A phenylalanine on a target helix, flanked by two arginines, marked this site, offering an aromatic surface with positive charge on either side. The target was an HTH La-type RNA-binding domain-containing protein from Emiliania huxleyi, and the binder was a nanobody, numbered sequentially along its chain. Nothing was measured: all structures and outcomes were computed predictions.

Target sequence: MAEAASDSSLAPPAELVSQLGFYFSDSNLRRDRFLIRLTGADGTGAVPIETLATFNRVAAHTQDVGVIVAALRQAPGLVVSDDEQSVRRVSPLP

Starting nanobody: QVQLQESGGGLVQPGGSLRLSCTASESIDIIPLMGWYRQISGKERELVARIAAHDGGTDYSDSVKGRFTITRDNTKNTVYLQMNSLKRGDTAVYYCNARRVLRGKVESIWGQGTQVTVSS

That phenylalanine, target F34, initially met binder P32 in CDR1 and A53 and H54 in CDR2. Also in CDR1, D29 formed a salt bridge with target R37, I30 lay against the same arginine, and L33 rested on target T54. In CDR3, R99 paired with target E50, and V101 contacted target P48 and E50. This design was the initial running best.

A52Q/H54F/G57N, all in CDR2, was inferior by the score and yielded no reliable pose. Binder H54 had nestled among target Y23, F34, L35 and F55 while hydrogen-bonding to D32. Phenylalanine cannot make that bond, a possible cost, although the two small residues near target N56 were enlarged at the same time.

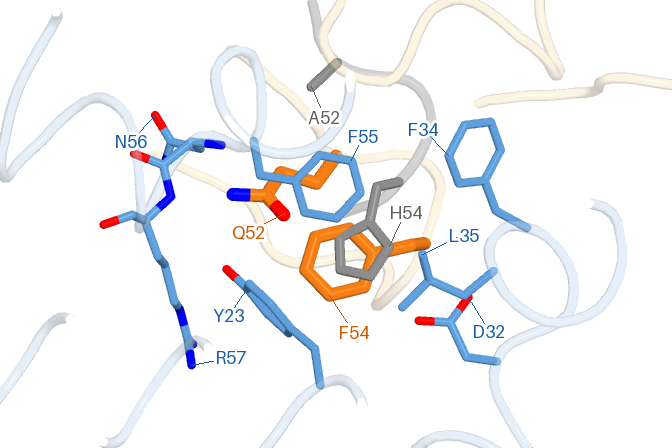
H54F and A52Q near target Y23, D32, F34 and F55, with old side chains gray, new ones orange and target residues blue. Throughout, dashed lines are the polar contacts of just the one model drawn; the text counts only contacts that most of the models share.

The score put I30Y/A52K/V101L below the running best as well. All three substitutions added bulk, facing target R37, T54 and P48 respectively. Crowding was plausible, but without a credible pose it could not be located.

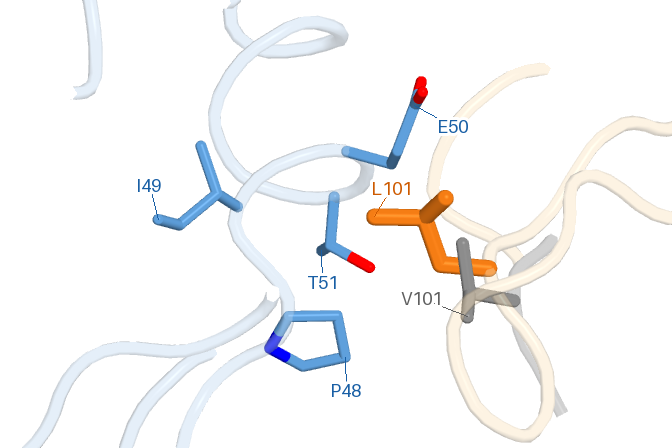
V101L overlaid on the earlier pose, beside target P48 and E50.

I30M/D55F/T58S also proved inferior and could not be placed with confidence. It put a flexible methionine against target R37 and removed a CDR2 carboxylate that had lain near target N56 and R57. Binder T58 had only grazed N56.

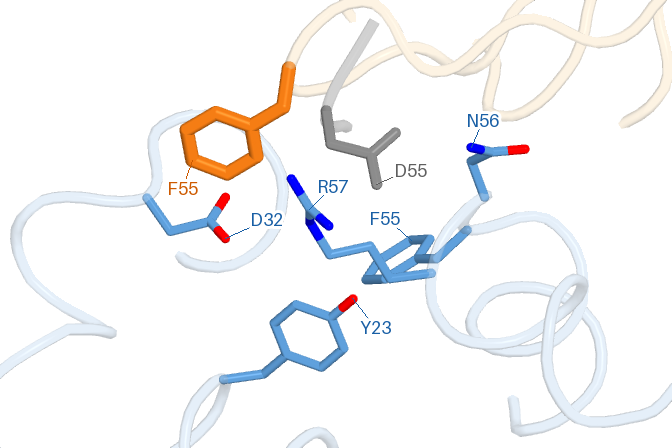
D55F overlaid on the earlier pose, near target Y23, F55, N56 and R57.

With I31V/V101Q, the result was again inferior and the pose unresolved. Binder I31 had merely brushed target F34, whereas V101 had sat against target P48. A polar amide may have suited that proline ring less well than valine did.

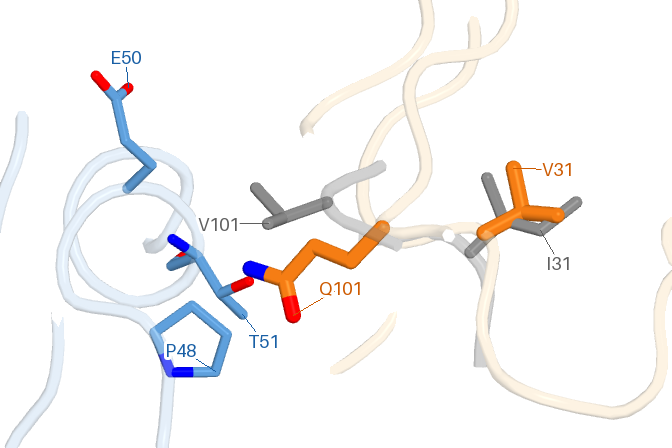
V101Q and I31V overlaid on the earlier pose, with target P48, E50 and T51.

D55K/G57A was inferior by the score, with no dependable placement. Both CDR2 positions had touched the target only lightly. Lysine reversed the charge near target R57, and alanine restricted a flexible glycine backbone, so either could have contributed.

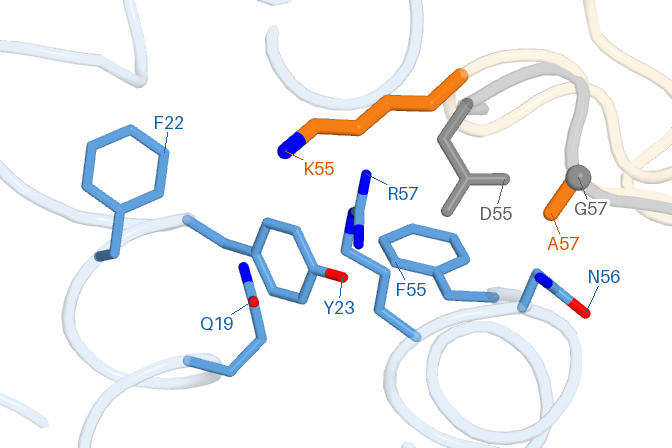
D55K and G57A overlaid on the earlier pose, near target F55, N56 and R57.

The mutant P32V/H54N/D55I scored as inferior, and its binding mode remained uncertain. It removed two rings that had met target F34, binder P32 and H54, along with the neighboring aspartate. Asparagine can still hydrogen-bond, but offers less surface to aromatic neighbors than histidine.

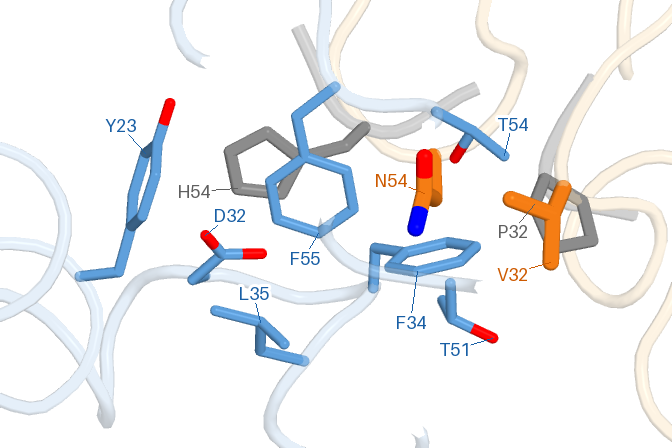
P32V and H54N overlaid on the earlier pose, among target D32, F34, T54 and F55.

L33D/D55E/G57S gave an inferior score and no trustworthy pose. Binder L33 had covered target T54, and burying a carboxylate there would probably be costly. The milder CDR2 substitutions near target N56 could not be judged separately.

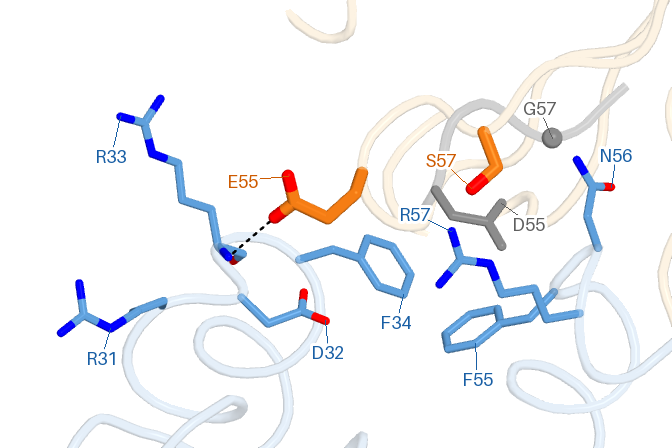
D55E and G57S with target D32, F55, N56 and R57.

D29E/I30F was superior by the score and became the running best. The longer acid at binder position 29 moved its salt bridge from target R37 to R33. Binder F30 kept the contact with R37 and also reached F34, consistent with a flat ring suiting both an arginine and another aromatic. The two substitutions were carried forward together, their separate contributions unknown.

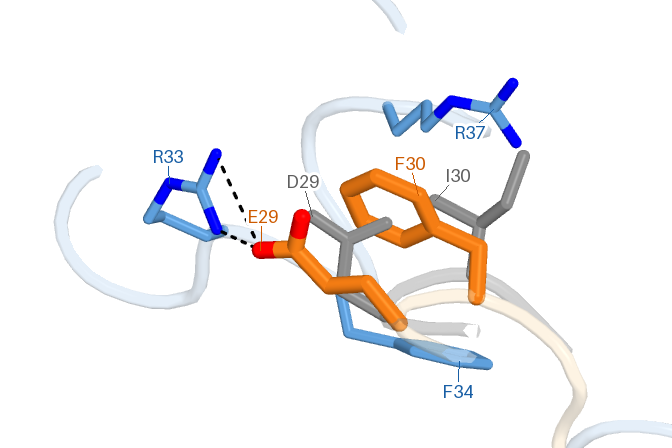
I30F and D29E beside target R33, F34 and R37.

Against this new baseline, F30Y/D55F was far inferior and lacked a convincing pose. In the running best, binder D55 lay against target N56 and hydrogen-bonded to its backbone, a polar setting ill suited to phenylalanine. Tyrosine meanwhile added a hydroxyl to the ring facing target F34 and R37.

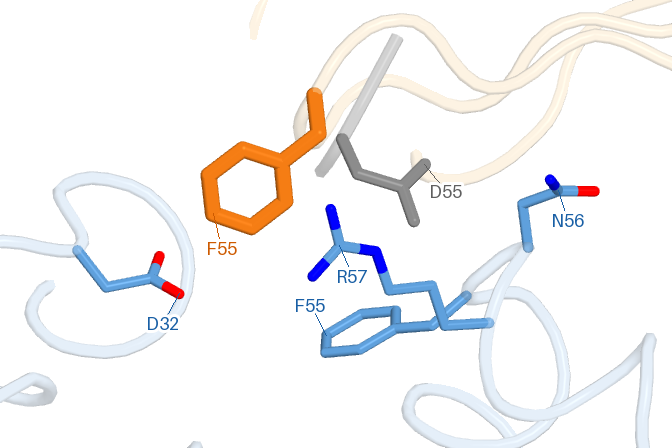
D55F overlaid on the earlier pose, beside target F55, N56 and R57.

P32Y/A52P/G57S fell far below the running best by the score, leaving no pose to interpret. Binder P32 had fitted against target F34 and T54, where tyrosine may have been too large. The other two substitutions could have reshaped CDR2 near target N56.

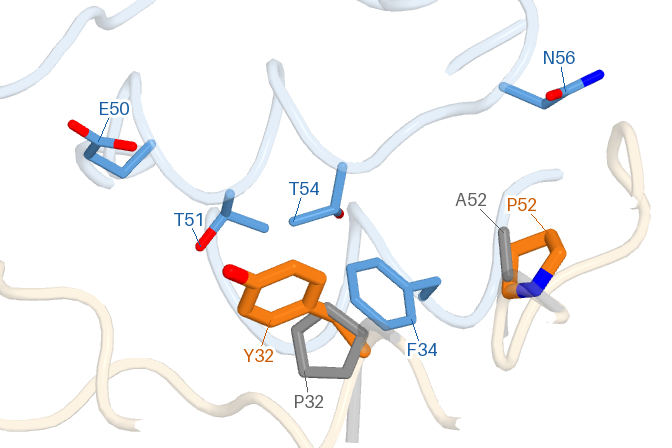
P32Y and A52P overlaid on the earlier pose, with target F34, T54 and N56.

For A52K/G104A, the score was far inferior and the placement unreliable. Binder A52 had skimmed target T54 and N56, and G104 in CDR3 had only grazed target Q85. Such faint contacts did not explain the drop.

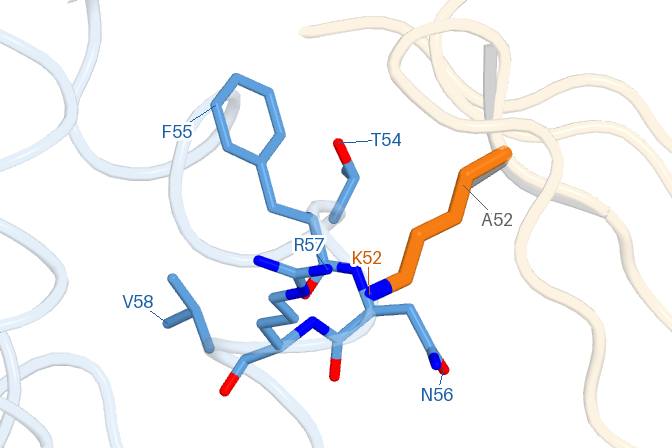
A52K overlaid on the earlier pose, near target T54, N56 and R57.

F30I/P32L/A52T was likewise far inferior, with no settled pose. It withdrew the binder's phenylalanine from target F34 and R37, replaced the proline that also met F34, and added a branched side chain near target T54. Disturbed packing around F34 was one possible reason.

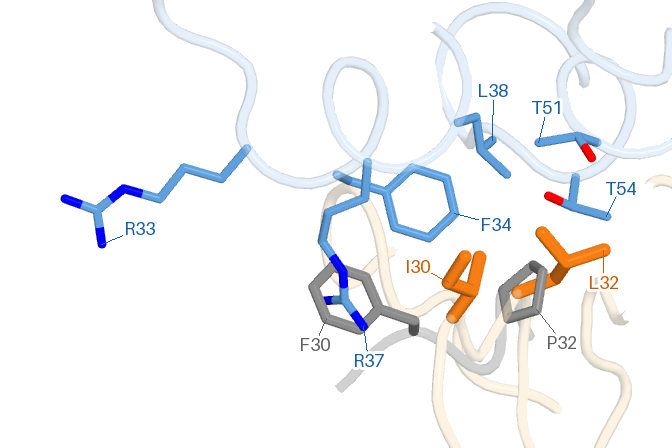
P32L and F30I near target F34, R37 and T54.

A53G/R100P/G104A scored as far superior, and all three substitutions entered the running best. In CDR3, A104 now rested on target A46, V101 gained target L38, and V106 gained target P48. Elsewhere the binder gave some ground: G53 scarcely reached target F34, P32 lost target T54, and H54 lost target Y23. Binder position 100 made no lasting contact before or after, so proline may have acted by shaping the loop. G104A had already appeared in a far inferior mutant, and no single substitution could be credited.

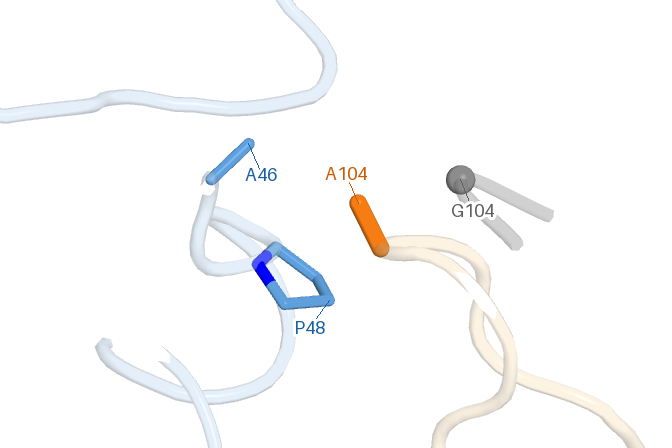
G104A beside target A46 and P48, with the old binder overlaid on the new pose.

G57A/A104V was far inferior to that design by the score. Binder V104 still lay on target A46, and A57 met target N56 more closely than glycine had. The contacts did not account for the loss, though strain from the larger residues was conceivable.

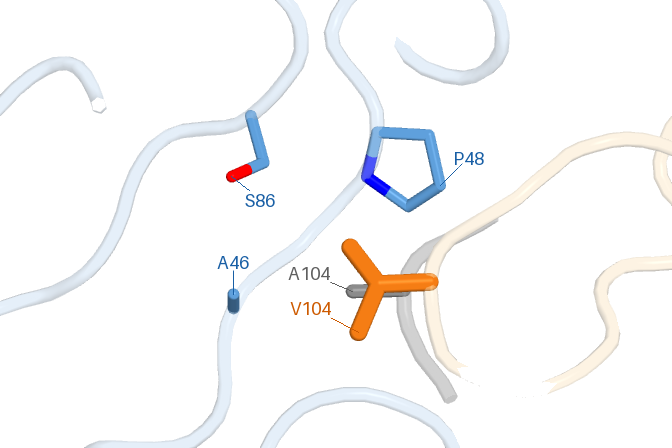
A104V with target A46, P48 and S86.

The score judged A52K/A104G inferior. Binder K52 kept alanine's contact with target T54 and added hydrogen bonds to the T54 backbone and to N56. However, G104 gave up target A46 and only brushed P48. The lost nonpolar contact, or the cost of confining a lysine, may have outweighed the new bonds.

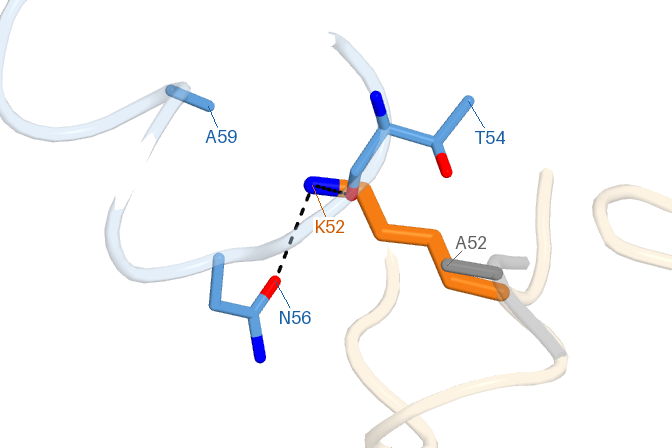
A52K beside target T54, N56 and A59.

F30L/R99S came out far inferior. Binder L30 still met target R33, F34 and R37, but S99 could not replace arginine's salt bridge to target E50. In the same loop, V101 lost target P48 and A104 lost target A46, while binder D55 gained target F55. This suggested that the salt bridge had helped seat CDR3, although R99S was not tested alone.

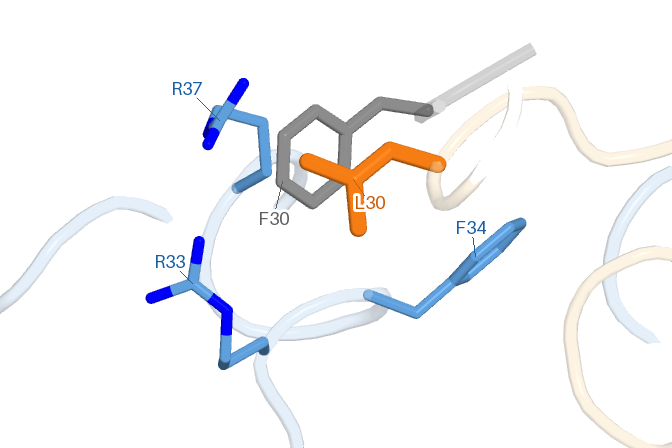
F30L against target R33, F34 and R37.

F30L/A104S was also far inferior by the score. Here binder L30 retained only target R37, losing R33 and F34, and the more polar S104 made just glancing contact with target A46 and P48. Packing had thinned in both CDR1 and CDR3, and either loss could have mattered.

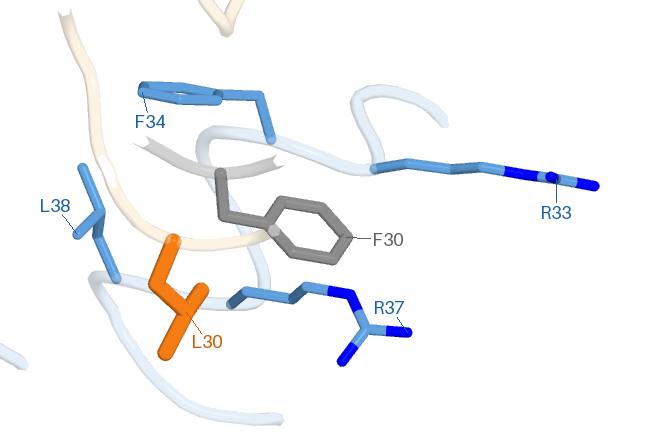
F30L with target R33, F34, R37 and L38.

The best design overall carried D29E/I30F/A53G/R100P/G104A. It was far superior to the start by the score, with a moderately confident predicted interface. The salt bridge from binder E29 was no longer among its main contacts.

Final nanobody: QVQLQESGGGLVQPGGSLRLSCTASESIEFIPLMGWYRQISGKERELVARIAGHDGGTDYSDSVKGRFTITRDNTKNTVYLQMNSLKRGDTAVYYCNARPVLRAKVESIWGQGTQVTVSS

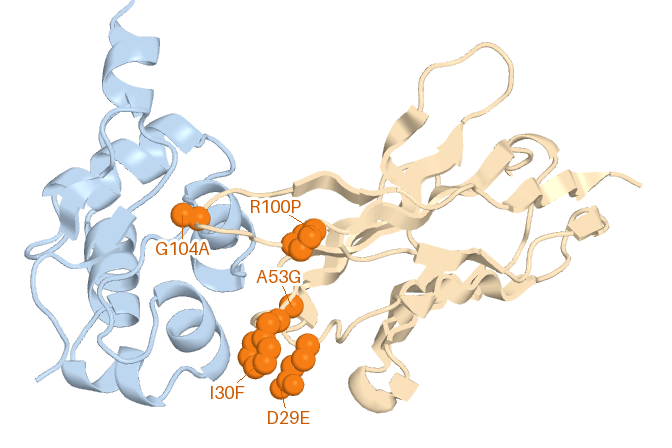
The final complex, with the target pale blue, the binder pale orange and side chains differing from the start as orange spheres.

The predictions favored a binder that surrounded target F34 with rings: phenylalanine at position 30, spanning target R33 to R37, proline at 32, and histidine at 54, which also hydrogen-bonded to target D32. Binder L33 and A52 supplied nonpolar cover for target T54, and D55 supplied a polar partner for target N56. In CDR3, they favored arginine at 99 opposite target E50, valines at 101 and 106 around target P48, and alanine at 104 on target A46, in a design that also held P100 and G53.

Mutants that enlarged binder positions 52 or 57, replaced F30, P32, H54, D55, R99 or V101, or moved away from A104 were all disfavored. Every mutant combined substitutions, so these cautions applied to combinations more firmly than to any one residue.